Student: The target is a ubiquitin-like protease family profile domain-containing protein from leotiomyceta.

Target sequence: MPSNKARLYVALYVRGGAAKMPGEEDTYHWALLVGPKSDKADDEEKPATMAPMQMILIRILIGKIEHTDRLAQILQQIPIRQEQQGWNCVLWIKEALSVLQAATNVMGTSVLDWEAVRSAAMSYCQRKRDEHRFDGTTNVDTSRIPTFDLIQGKETIK

Starting minibinder: MEVRFKGWLLFMSAIDFAEILASEAKKKGDKAEEFLKQLARRDDAEFIKEDDGSFRLIFPDGAEFVYRPGKSHEVVFIDPNGKKITLTFTVE

Folding the sequences together gives this model.
């Protein structure tokens, strides 16, 4: 039976400034996205092309969401730790994944291990950079955001 | 911070969201005001034009972003103890 569950993605955004983390994960801004089950929301010209986030480089599908309102409540309570030396948005995402992994009945089939998600996001984004997907020298279709499905282990949108 | 857009929800730290907004507004140049007004409508944020020419967005969760053309920008968020924190930052 097809699943109607919303999907959780990790998204990487263009960021200015030099990376400071040893793994250079802060080369990008990191976010979580919640979207509908159907690819048609990603294929509709309005959502992809009208988003203020035209700076989204890639998305990694990391899971199915059982209870979206509980997920949102949990994420809203994760603190910004601005006083902690070395803290940044990457560590916010790492903490978010850890909290979601520990939460009962929030996530369905998912990959929430930080190292797995980090590795997939960094390598996929580097692959798309190597393909000149983002560098302005190609005719880029801004209605499509490159997407890798980490659950299935395959690219679903180039 | 939670931002709703056309059936999608975006979650990220308010600091990073503010940096993204400032970078995008800077790219818009003279059109930054209209960009921020449109964003405020989409995100259910209050838009305020300040007397000094800066633009303030107040989001439903209490976070704020202040775009100051040609100056350092501001982000306001709530720490774990309920205290309002204001940070300044720049973008390239």

All structures and binding effects here are computed estimates, untested by experiment. What is the expected binding outcome of Met12→Phe in the binder?

Tutor: Probably much diminished binding. Met12, on the binder's second strand, rests against target Ala31, and with phenylalanine no reliable complex emerges. A rigid ring may not fit where a flexible chain does.

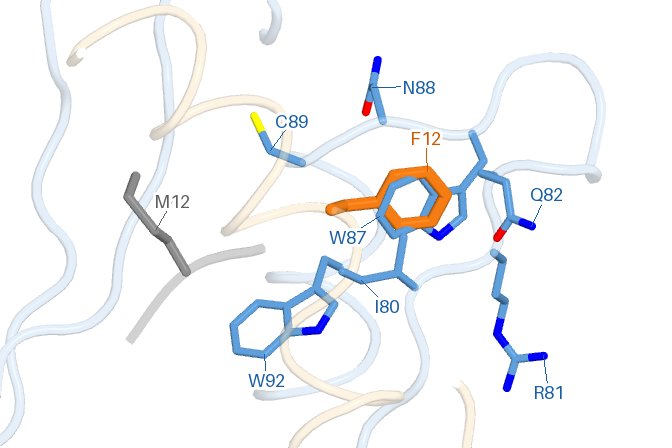
Met12→Phe overlaid on the earlier pose, with the old side chain gray, the new one orange and target residues, including Ile80, Cys89 and Trp92, blue. Each close-up shows one of several predicted models, with close polar atoms joined by dashes; a bond that most other predictions lack is treated as absent in the text.

Student: With Phe77→Met, does the binder become less sticky toward the target?

Tutor: Yes, it is predicted to be less sticky. Phe77, on the sixth strand, lies against target Ile80 and Gln82. The methionine candidate cannot be placed with confidence, so the value of a broad, flat ring here is only an inference.

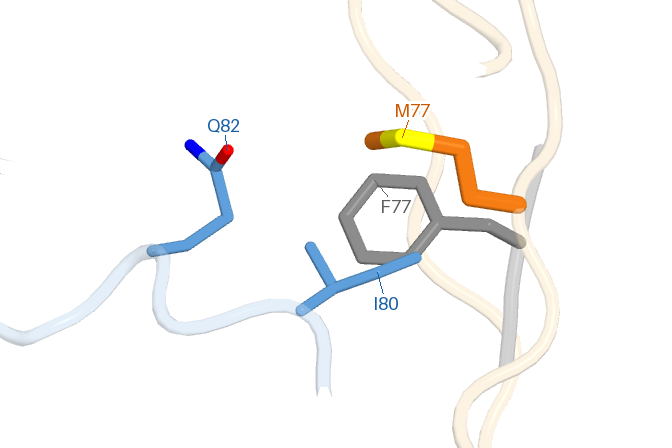
Phe77→Met beside target Ile80 and Gln82.

Student: How does Trp8→Phe alter the interaction?

Tutor: The modeled interaction is greatly diminished. Trp8, on the second strand, touches target Tyr9, Arg59 and the stretch from Leu33 to Pro36. Phenylalanine leaves the docking uncertain, perhaps because its smaller ring cannot span that surface.

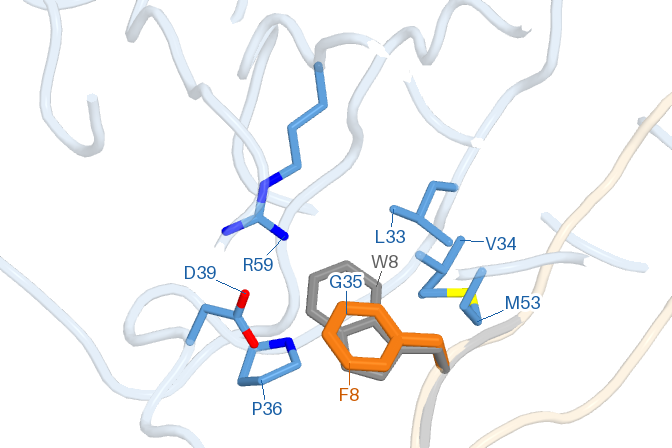
Trp8→Phe with target Leu33, Val34, Gly35, Pro36 and Arg59.

Student: Is Phe17→Leu deleterious to binding?

Tutor: Yes, it is predicted to be deleterious. Phe17, in the first helix, has no consistent target contact, and the leucine candidate has no dependable pose, so contacts do not explain this. The ring may support the binder's own fold.

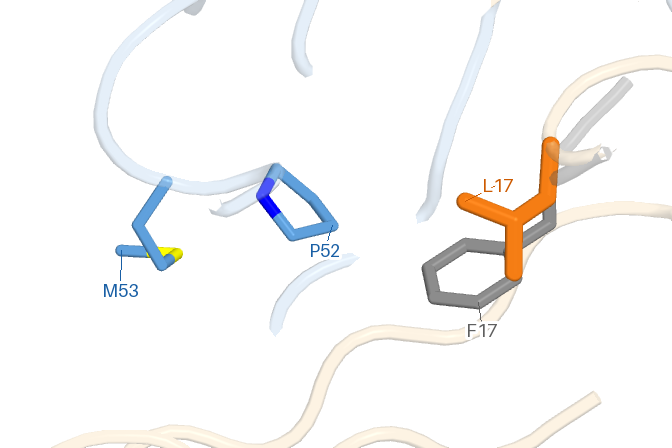
Phe17→Leu with target Pro52 and Met53.

Student: What outcome is expected from Leu9→Arg?

Tutor: Probably improved binding, and this candidate becomes the current lead. Leu9, on the second strand, lies against target Val34 and shares a backbone hydrogen bond with it. Arginine keeps that bond and trades the packing for a salt bridge to target Asp69, the likely source of the gain.

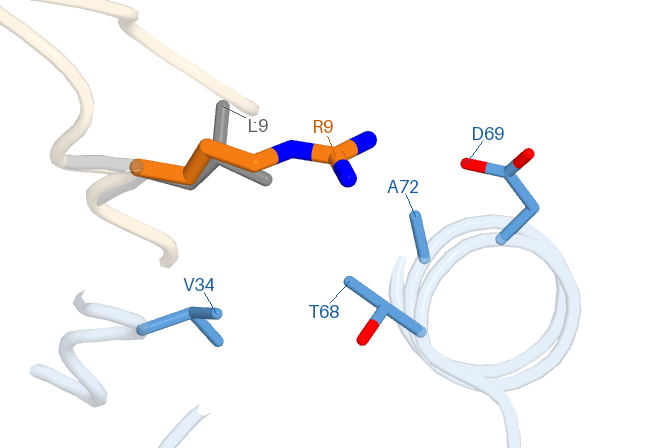
Leu9→Arg near target Val34 and Asp69.

Student: Does Phe77→Leu make this Arg9 lead less sticky?

Tutor: Yes, far less sticky, by prediction. Where the ring meets target Ile80 and Gln82, leucine only grazes Ile80. Binder Ser13 also loses target Ile80, and binder Pro80 loses target Pro79. Since methionine falls short too, hydrophobicity alone seems insufficient here.

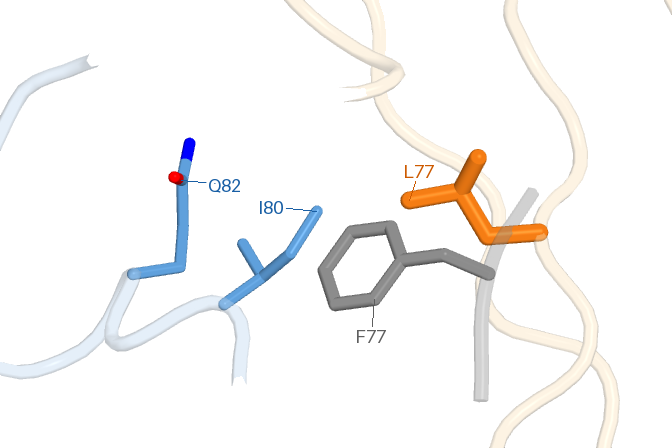
Phe77→Leu beside target Ile80 and Gln82.

Student: State how Ala14→Tyr alters the interaction.

Tutor: The computed interaction is sharply diminished. Ala14, in the first helix, just brushes target Ile80. Tyrosine finds no lasting partner, and binder Ser13 loses target Ile80 and Trp92, although binder Met12 gains target Tyr13. The added bulk may displace the neighboring loop.

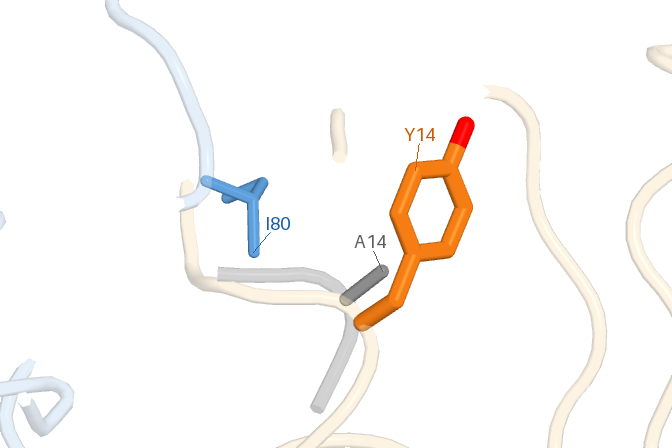
Ala14→Tyr near target Ile80.

Student: Is Ile15→Val deleterious?

Tutor: No, it is predicted to be roughly neutral, and the current lead keeps isoleucine. Both side chains reach target Ile80 from the first helix, which suggests that isoleucine's extra carbon adds little.

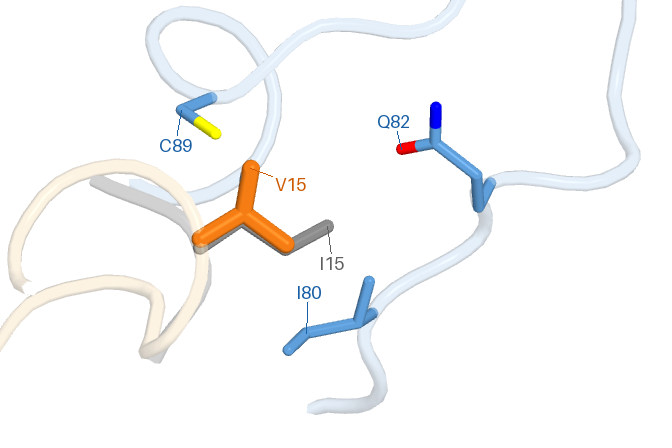
Ile15→Val with target Ile80, Gln82 and Cys89.

Student: What should I expect from Phe11→Leu?

Tutor: Much weaker predicted binding. Phe11, on the second strand, pairs its backbone with target Leu32 and sets its ring among target Val34, Leu71, Ala72 and Leu75. Leucine yields no trustworthy arrangement, possibly because it underfills this hydrophobic site between strand and helix.

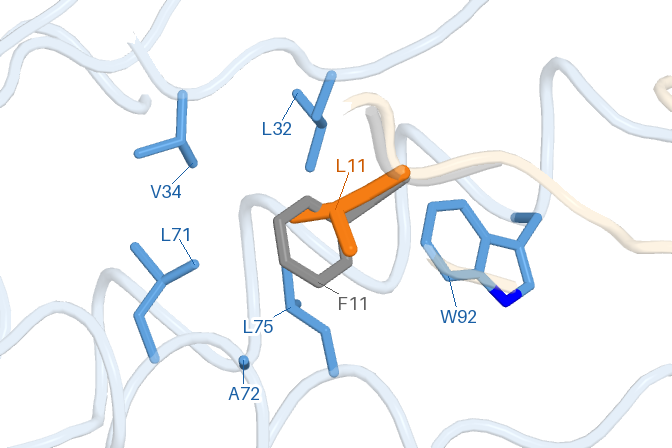
Phe11→Leu among target Leu32, Val34, Leu71, Ala72 and Leu75.

Student: With Leu10→Phe, is the binder less sticky?

Tutor: Yes, less sticky in the model. Leu10, on the second strand, sits against target Tyr13 and Leu33. Phenylalanine keeps Leu33 but exchanges Tyr13 for target Met53. Binder Trp8 gains target Arg59 and binder Met12 gains target Tyr13, so the contacts give no clear explanation. The ring may simply fit less well.

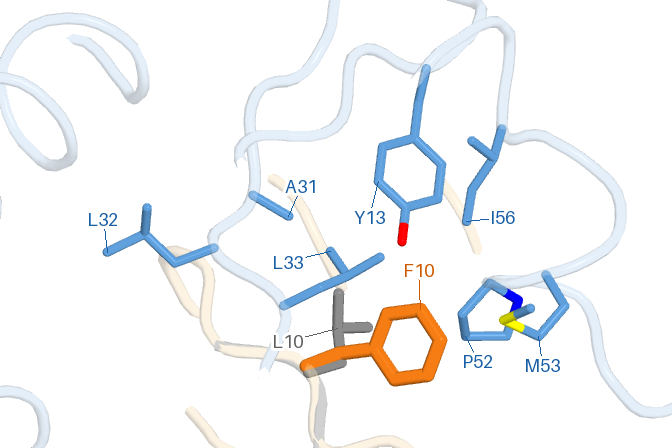
Leu10→Phe with target Tyr13, Leu33 and Met53.

Student: How does Phe11→Val change the interaction?

Tutor: It is predicted to be greatly diminished. Phenylalanine reaches target Leu71, Ala72 and Leu75 on the helix, whereas the valine candidate has no convincing placement. As with leucine, a smaller aliphatic group seems unable to replace the ring.

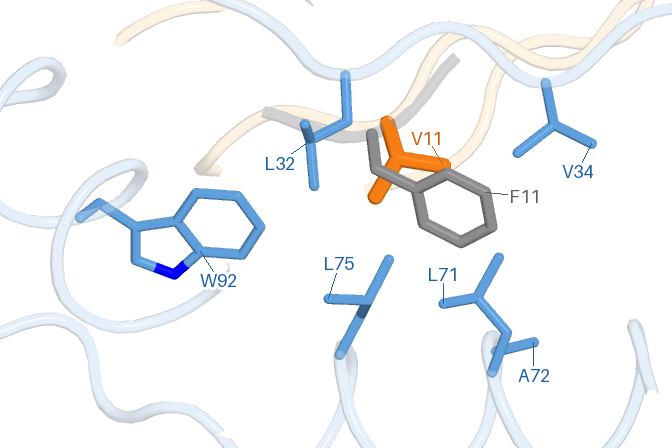
Phe11→Val among target Val34, Leu71, Ala72 and Leu75.

Student: Does Glu19→Asn harm binding?

Tutor: No, the expected effect is about neutral, and the current lead stays. Glu19, in the first helix, leans on target His29, which asparagine only skims. Neither that contact nor the negative charge appears to matter much.

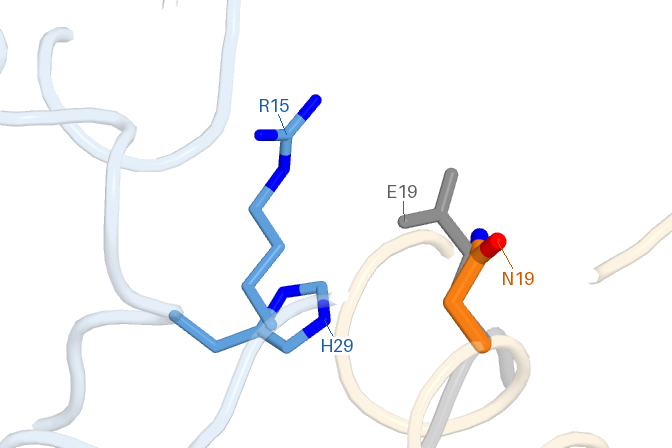
Glu19→Asn near target Arg15 and His29.

Student: What is the expected outcome of Leu10→Lys?

Tutor: Probably diminished binding. Lysine retains target Tyr13 and Leu33 and adds Ala31, but a charge on this largely nonpolar patch likely costs favorable contact with water. Elsewhere, binder Glu19, Ile20 and Phe77 lose target His29, Tyr13 and Gln82, respectively, while binder Trp8 gains target Arg59.

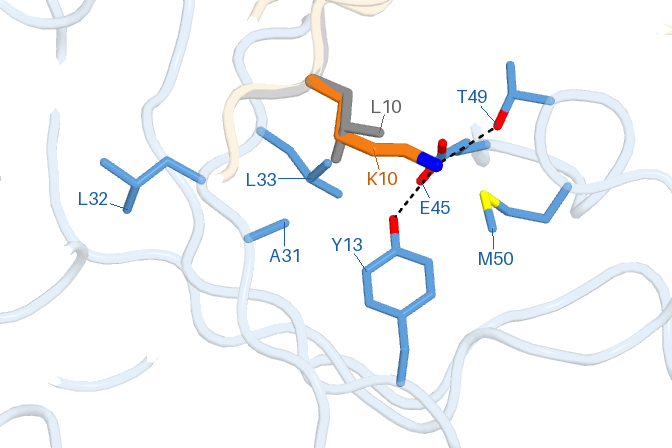
Leu10→Lys with target Tyr13, Ala31 and Leu33.

Student: Does Arg9→Glu leave the binder less sticky?

Tutor: Yes, it is modeled as far less sticky. The backbone bond to target Val34 survives, but the salt bridge to target Asp69 disappears, and the two acids may repel each other. Binder Phe77 also loses target Gln82. New contacts of binder Trp8 with target Arg59 and binder Ile20 with target Met55 evidently do not compensate.

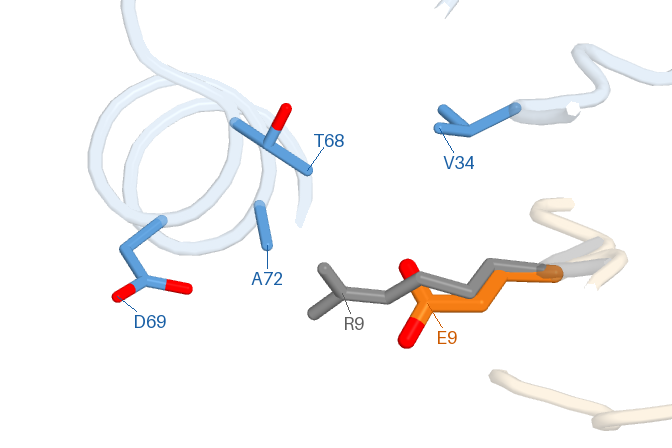
Arg9→Glu near target Val34 and Asp69.

Student: State how Arg42→Glu affects the interaction.

Tutor: The predicted interaction is enhanced, and Glu42 joins Arg9 in the current lead. Arg42, in the second helix, hardly reaches target Thr49. Glutamate settles against the target loop at Pro47, Ala48 and Thr49, hydrogen bonding to the backbone of the last two and to the Thr49 side chain. A carboxylate can accept hydrogen bonds from amide and hydroxyl groups, which plausibly suits this loop.

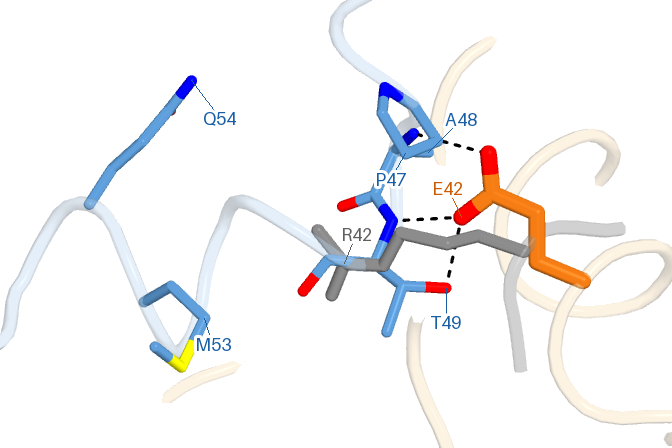
Arg42→Glu beside target Pro47, Ala48 and Thr49.

Student: Is Ser13→Leu deleterious?

Tutor: Yes, strongly so in the predictions. Ser13, in the loop between the second strand and first helix, nestles against target Ile80 and Trp92. With leucine the binding mode is uncertain, and the space may be too tight for it.

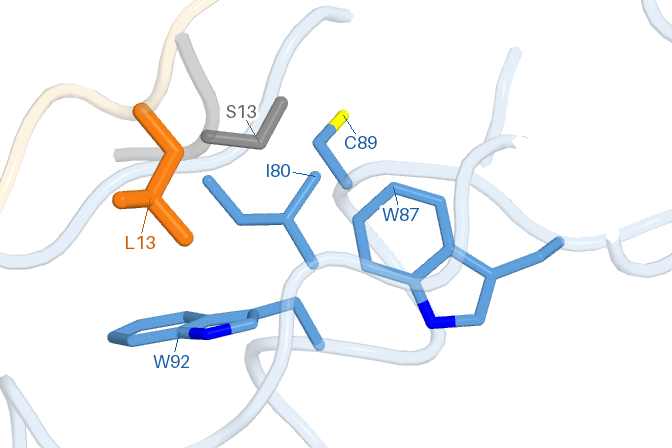
Ser13→Leu with target Ile80, Trp87, Cys89 and Trp92.

Student: What binding outcome is expected for Asp43→Val?

Tutor: Probably much improved binding, so Val43 is carried into the current lead. In the second helix, aspartate only grazes target Thr49, and valine only grazes target Pro52. The larger changes lie elsewhere: binder Phe5 gains target Pro52, and binder Trp8 gains target Pro47 and Met53. Meanwhile, binder Ser13 loses target Trp92, and binder Glu42 gives up its packing on target Ala48 and its bond to the Thr49 backbone. Removing a charge may let this nonpolar part of the target settle closer.

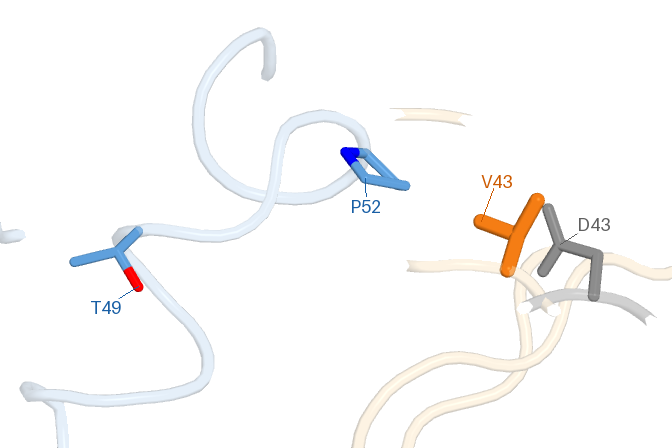
Asp43→Val near target Thr49 and Pro52.

Student: With Leu10→Arg, does the binder become less sticky?

Tutor: Yes, far less sticky by prediction. Arginine keeps leucine's contacts with target Tyr13, Ala31 and Leu33 and adds a hydrogen bond to Tyr13. However, binder Phe5 shifts from target Leu33 and Pro52 to Pro47, and binder Trp8 from target Pro47 to Arg59. As with lysine, a long, charged chain seems poorly suited here.

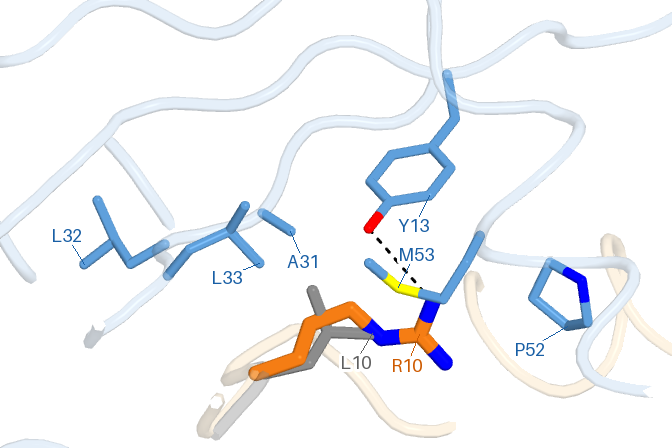
Leu10→Arg with target Tyr13, Ala31, Leu33 and Pro52.

Student: Which candidate is best overall?

Tutor: The one carrying Leu9→Arg/Arg42→Glu/Asp43→Val, which is predicted to bind far better than the start and has a confidently modeled interface.

Final sequence: MEVRFKGWRLFMSAIDFAEILASEAKKKGDKAEEFLKQLAREVDAEFIKEDDGSFRLIFPDGAEFVYRPGKSHEVVFIDPNGKKITLTFTVE

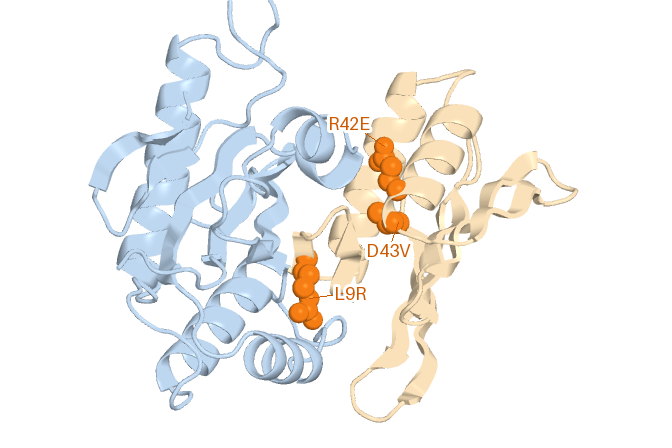
The whole final complex, with the target pale blue, the binder pale orange and the side chains that differ from the start as orange spheres.

Student: What does this target want from a binder?

Tutor: The predictions favor a binder strand that pairs its backbone with target Leu32 and Val34. Along it, they prefer large aromatics at Trp8 and Phe11, a positive Arg9 facing target Asp69, an aliphatic Leu10 and a flexible Met12. Near target Ile80, they favor small residues at binder positions 13 and 14 and a ring at 77. In the binder's second helix, they favor nonpolar Val43 and a hydrogen bond acceptor at Glu42, whose partner in the final model is the backbone of target Ala51.

The binder tolerates Ile15→Val and Glu19→Asn. The substitutions to avoid, by these predictions, are those that shrink its aromatics at 8, 11, 17 or 77, add bulk at 12 through 14, put an acid at 9, or bring a ring or positive charge to 10.